The binder covers a surface of helices, strands and loops on a DinB-like domain-containing protein from Paenibacillaceae, where aromatic and aliphatic side chains lie among histidines and charged residues.

Target sequence: MNNTNSSAASIQLYQNTFIKIREAVDTLTDEQLQWKPAPGKWSVTEVVTHLVDSNLVNSYRIRQLLSESRPELMPYAHDQWVFHQQTNSTPMEELLLIYEAITRYNALLLSRIDDNAWDKLGWEESHSYTLRHIIEVFVAGHVDIHMAQIERIKSAYREEGIS

Starting minibinder, 78 residues: MRELIAELREYLEAVGELTEADEPYFEFFYHFMIGSHGLFFPSSQEADDITLEDLVAEYRRFKEASRRSGIAELLAAQ

Co-folded model of the target and the binder:
Amino acid sequence: MNNTNSSAASIQLYQNTFIKIREAVDTLTDEQLQWKPAPGKWSVTEVVTHLVDSNLVNSYRIRQLLSESRPELMPYAHDQWVFHQQTNSTPMEELLLIYEAITRYNALLLSRIDDNAWDKLGWEESHSYTLRHIIEVFVAGHVDIHMAQIERIKSAYREEGIS
Amino acid sequence: MRELIAELREYLEAVGELTEADEPYFEFFYHFMIGSHGLFFPSSQEADDITLEDLVAEYRRFKEASRRSGIAELLAAQ
Repeated sequence: MNNTNSSAASIQLYQNTFIKIREAVDTLTDEQLQWKPAPGKWSVTEVVTHLVDSNLVNSYRIRQLLSESRPELMPYAHDQWVFHQQTNSTPMEELLLIYEAITRYNALLLSRIDDNAWDKLGWEESHSYTLRHIIEVFVAGHVDIHMAQIERIKSAYREEGIS
Repeated sequence: MRELIAELREYLEAVGELTEADEPYFEFFYHFMIGSHGLFFPSSQEADDITLEDLVAEYRRFKEASRRSGIAELLAAQ
């Protein structure tokens, strides 16, 4: 019973990441969404693409931890994935739809597992991380960092006088 | 990133959040941020945009998740 309230809180924290992303971007024009602050820096659309990529990878990791005896957590090439997807002109609504769908699918799974499953381990070489780390840190904490990044891009757009 | 994590250590010490009991959590967080090779922060995009405030919040989440799972004891045994 130790994690009953924290499990529900963790699932709610995860589900709230979609709301945070949507609220950060829902008033922006396509021009603002696609604007890049400098060569080699991401637009808002590219940041959200990265968040979708992260949600997808962590969806796979959730299933690894629940299903495999000593799953190996693999890194992925965040910048290269965004670059090679060429998503800057993708409608934001499509990215949000995909993010929400992955989140709902994972939240259903998380609502079914026993509380002790939140302590299941995935391995990176000699280090291990729990399912709790994946949800609360790899996903939720990561979204908060990127929400701050999006706000800095929005402020930079206004300061450049592009509107 | 190494400079920003050094600032994090100084801040946590100043506010009393980095005692001897906390050191295993801080070392685990250091690996997570620096040594994990792309599990979380692989790119200059993310590193250039991260502030001390972001890092403090992330450390606190990471430590609490680790504490609830008893992971610091597991790391000490490894």

Every structure and binding outcome here is a computer prediction, not a measurement. Each round compares a variant with the parent, the best design up to that point.

Q: Is binding to the target expected to get worse or better with F28L and F40L?

A: Worse, most likely. In the binder's second helix, F28 rests against target H127, Y129 and H133, whereas leucine only grazes H127. At loop position 40, leucine keeps target F138 and adds H142. The lost ring at 28 seems the likelier cost, and the parent stays.

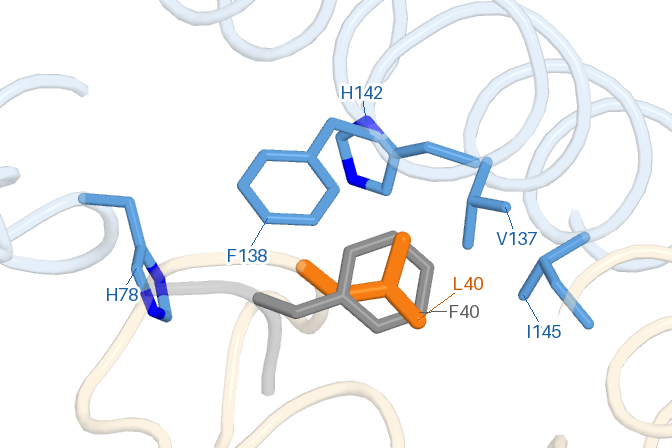
Binder F40L near target F138 and H142, with the old side chain gray, the new one orange and target residues blue. Here and below, any dashes link polar atoms that lie close in one sampled model; the description keeps to bonds found in a majority of the models.

Q: Are D49G and E58D bad news for binding?

A: Yes, predicted binding suffers. Glycine at loop position 49 keeps a backbone hydrogen bond to target R152 but gives up the hydrogen bond and packing with Q149. In the third helix, the shorter D58 still reaches target I145 but no longer G141. Either trimming could be responsible, and neither is kept.

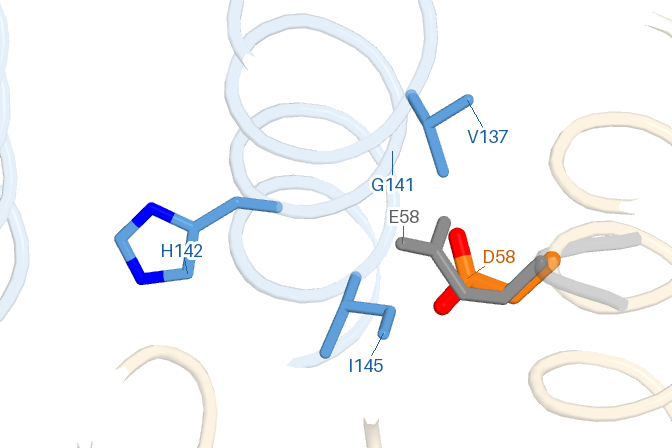
Binder E58D with target G141 and I145.

Q: Up, down or flat: how do F28W and L39Q affect binding?

A: Down, by prediction. W28 lies along target H127, S128 and Y129 and hydrogen-bonds to the S128 backbone, but leaves H133. The binder's loop residue L39 nestles among target L73, M74, P75, E124 and Y129, while glutamine merely skims P75, Y76 and H78. Emptying this largely nonpolar site may contribute to the loss. The parent stands.

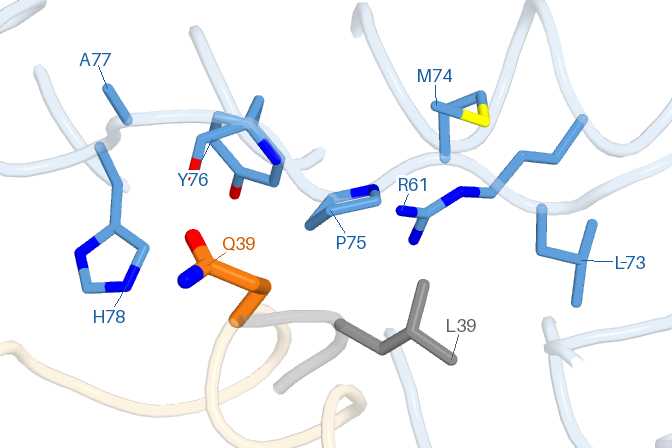
Binder L39Q among target L73, M74, P75, Y76 and H78.

Q: What's the likely effect of S36H and S69D?

A: Likely a large loss in binding. In the parent, loop residue S36 sits at the fringe of target E124 and Y129, and S69 in the third helix hydrogen-bonds to target D119 and R132. The variant cannot be placed on the target reliably, so its contacts are unknown. Histidine might crowd the loop, or aspartate might repel D119. Both mutations are dropped.

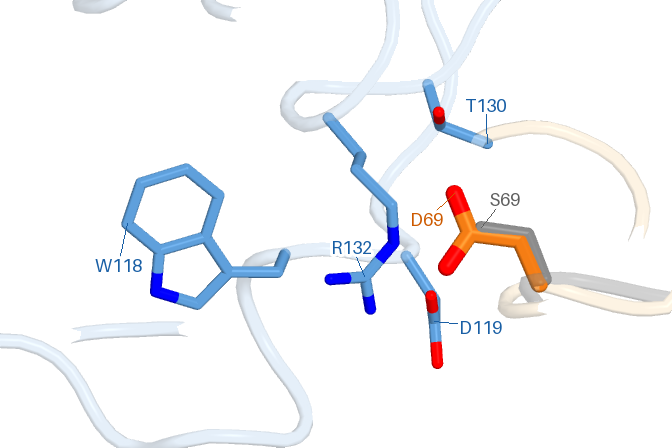
Binder S69D near target D119 and R132, with the variant overlaid on the parent's pose.

Q: Does binding get worse or better with H31T and R68I?

A: Worse, most likely. In the second helix, T31 still touches target H127 but lacks the histidine's hydrogen bonds to it and to E124. In the third helix, I68 keeps contact with target R132 and removes a pairing of like charges, but forfeits the salt bridge to E136. The lost polar links may outweigh that relief, and the parent is retained.

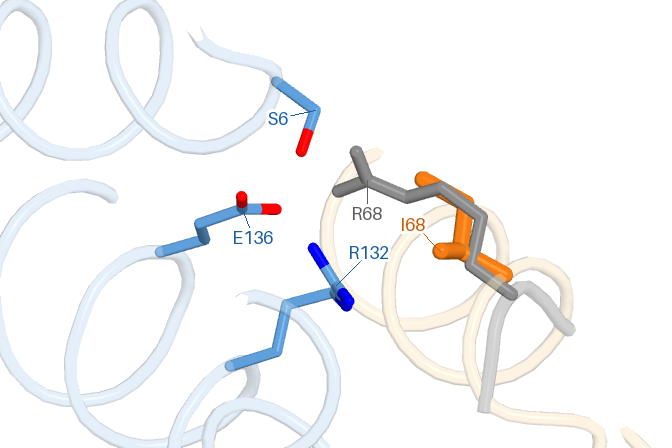
Binder R68I with target R132 and E136.

Q: Do G38N and F40L spell trouble for binding?

A: No, the prediction is about neutral. N38 preserves the loop's backbone hydrogen bond to target H78 and adds packing on P75. L40 again meets target F138 and H142, while binder S36 gains hydrogen bonds to target E124 and Y129. Leucine thus looks tolerable at 40, although N38 could be masking a cost. The parent is unchanged.

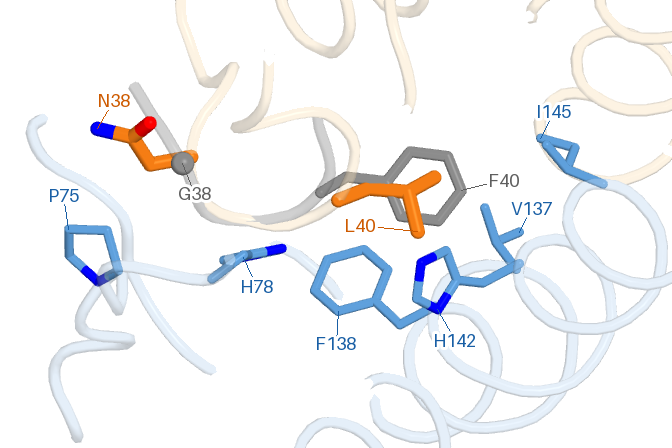
Binder G38N and F40L with target P75, H78, F138 and H142.

Q: Up, down or flat: what do L39N and D49Y do to binding?

A: Roughly flat, as modelled. N39 loses most of leucine's packing but keeps target P75, and hydrogen bonds link its backbone to target R61 and its side chain to the target L73 backbone. Y49 trades the hydrogen bond with target Q149 for packing across Q149 and R152. These replacements may compensate in a way that Q39 and G49 do not. Neither mutation is carried forward.

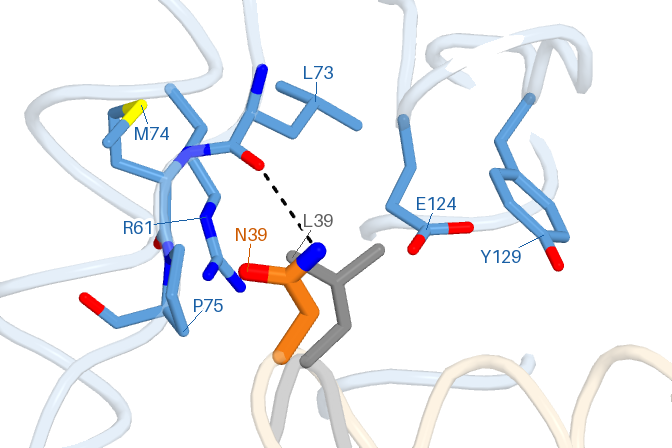
Binder L39N with target R61, L73 and P75.

Q: What's the likely effect of S36R and P42R?

A: Probably a loss in predicted binding, though this is uncertain. R36 only brushes target E124. Loop residue P42 has no lasting contact, while arginine there makes a backbone hydrogen bond to target H78. The contacts do not explain a decline, and the parent stays.

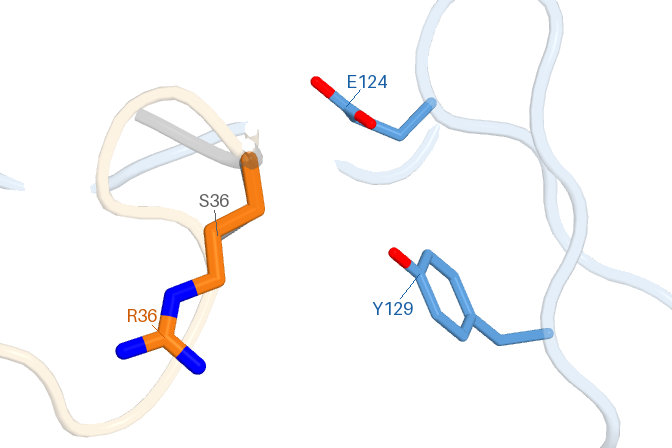
Binder S36R beside target E124 and Y129.

Q: Is binding worse or better with F28Y and E58M?

A: Better, most likely. Y28 keeps target Y129 and H133, leaves H127 and adds a hydrogen bond to the S128 backbone. M58 covers target G141 and I145 just as glutamate does, but an uncharged, flexible chain plausibly suits that nonpolar spot better. Either could account for the gain, and the pair enters the new parent.

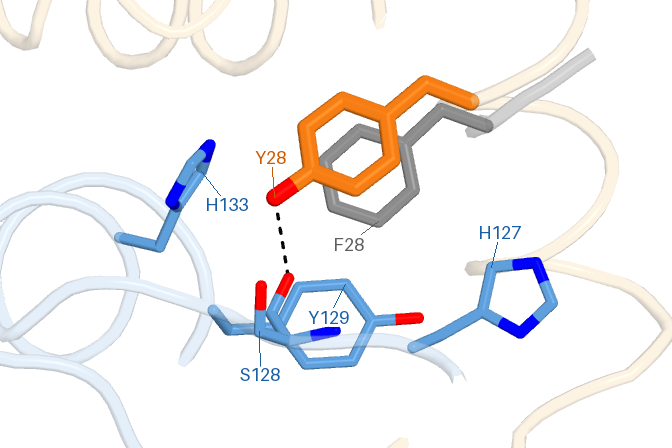
Binder F28Y with target H127, S128, Y129 and H133.

Q: Are Y28F and A65V bad news for binding?

A: No, good news: predicted binding rises. The restored F28 lies against target H127 and Y129, without the hydrogen bond. In the third helix, A65 touches only target R132, whereas valine also reaches H133 and V137, perhaps filling spare room. The gain comes even as binder R68 loses its salt bridge to target E136 and binder S69 its hydrogen bond to target D119. This variant becomes the parent, with M58 retained.

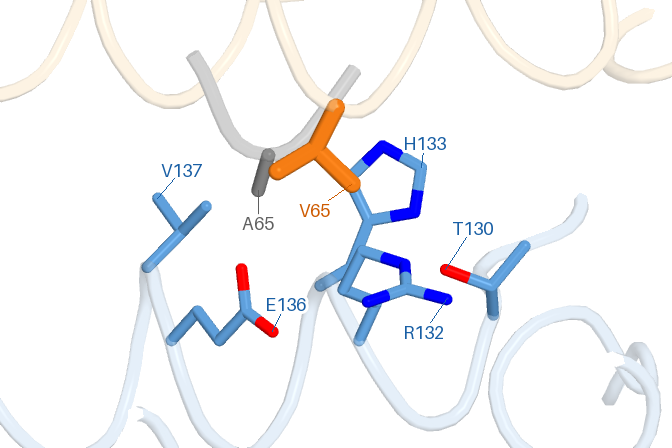
Binder A65V with target R132, H133 and V137.

Q: Up, down or flat: how do F28L and L74Q affect binding?

A: Down, in the prediction. L28 holds target Y129 but loses H127. In the fourth helix, L74 leans on target H133 and hydrogen-bonds through its backbone to S128, while glutamine makes only glancing contact with target L121 and S128. The leucine side chain may be what holds that backbone in place. Neither mutation is kept.

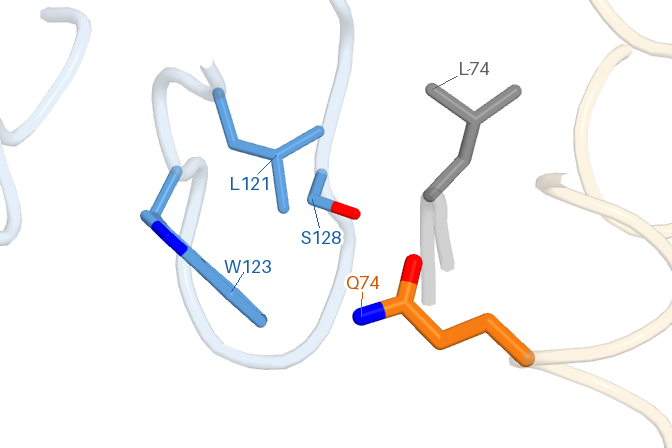
Binder L74Q near target L121 and S128, with the parent overlaid on the variant's pose.

Q: What's the likely effect of E27D and Q45I?

A: Likely a gain in binding. Position 27 makes no persistent contact with either side chain. Loop residue Q45 touches target W42 and hydrogen-bonds to the backbone of target G40 and W42, whereas isoleucine packs against target I145 and H146. Binder P42 now meets target W42 and H50, and binder F41 reaches target H142. This repacking is the more plausible cause, though it is not tested alone. Both mutations join the parent.

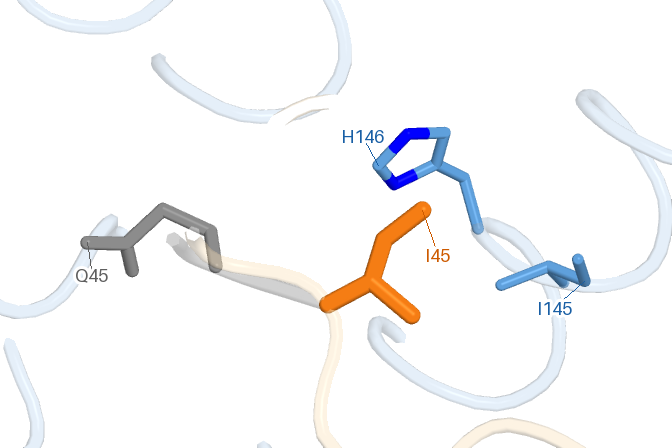
Binder Q45I with target I145 and H146, with the previous parent overlaid on the variant's pose.

Q: Does binding get worse or better with E46S and R61F?

A: Much worse, most likely. The binder's loop residue E46 forms salt bridges with target K41 and R152, and serine leaves just a hydrogen bond to K41. In the third helix, binder R61 pairs with target E136 and touches V137, while phenylalanine only packs against E136. Losing charge pairs at two separate sites could explain the size of the drop. The parent stands.

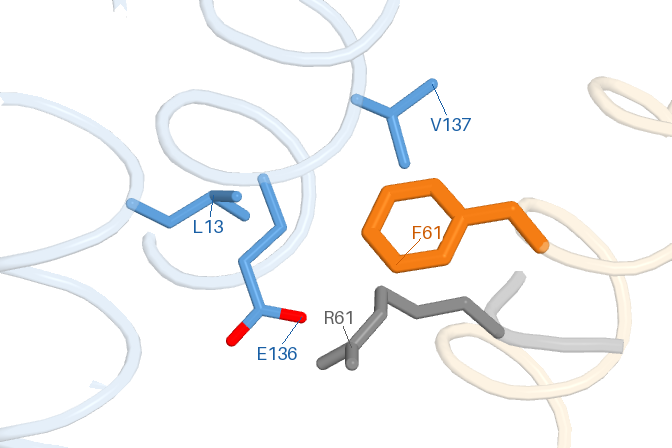
Binder R61F with target E136 and V137.

Q: Do S36I and F62W spell trouble for binding?

A: Yes, predicted binding suffers badly. I36 gains contact with target Y129. In the third helix, W62 keeps target H133 and V137 but exchanges Y129 for F138. The binder shifts, its F32 losing target V137 and its L39 losing target Y129. The extra bulk may pry apart a snug fit, so the parent is retained.

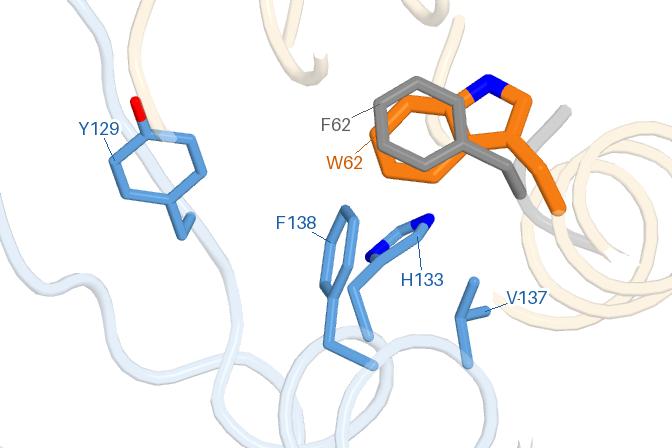
Binder F62W with target Y129, H133, V137 and F138.

Q: Up, down or flat: what do I45L and L74Q do to binding?

A: Down, as modelled. L45 leaves target I145 and H146 and only skirts target G40, K41 and D79, suggesting that side-chain shape matters here as well as hydrophobicity. Q74 again loses the hydrogen bonds to target S128 and the packing on H133. Neither is adopted.

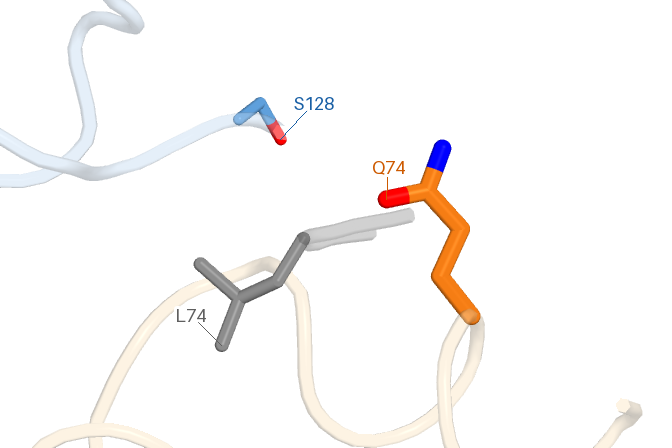
Binder L74Q near target S128, with the parent overlaid on the variant's pose.

The best design overall carries E27D, Q45I, E58M and A65V. It has a confidently modelled interface and is predicted to bind far better than the start.

Final sequence: MRELIAELREYLEAVGELTEADEPYFDFFYHFMIGSHGLFFPSSIEADDITLEDLVAMYRRFKEVSRRSGIAELLAAQ

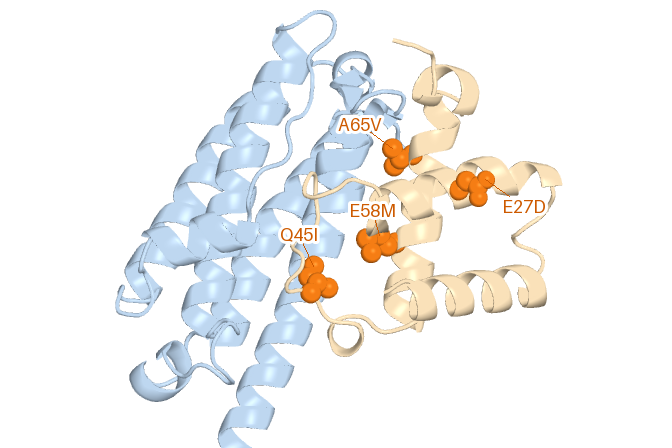
The final complex, with the target pale blue, the binder pale orange and side chains that differ from the start as orange spheres.

The predictions favor a hydrophobic center, with binder F28, F32, F40, F41 and F62 spread over target Y129, V137, F138 and their neighbors. Phenylalanine or tyrosine suits position 28, and leucine appears tolerable at 40. Binder L39 fills the site around target P75, where asparagine may also serve. Nonpolar side chains of fitting shape extend the interface: binder I45 on target I145 and H146, M58 on G141, V65 on H133 and V137, and L74 on H133.

Around this center, they favor keeping polar partners: binder H31 for target E124, acidic E46 for target K41 and R152, and basic R61 for target E136. They lean against anything larger than serine at binder position 36, leucine at 28 or 45, tryptophan at 28 or 62, glutamine at 39 or 74, glycine at 49, and aspartate at 58 or 69. Because every round pairs two mutations, each single-position preference remains an inference.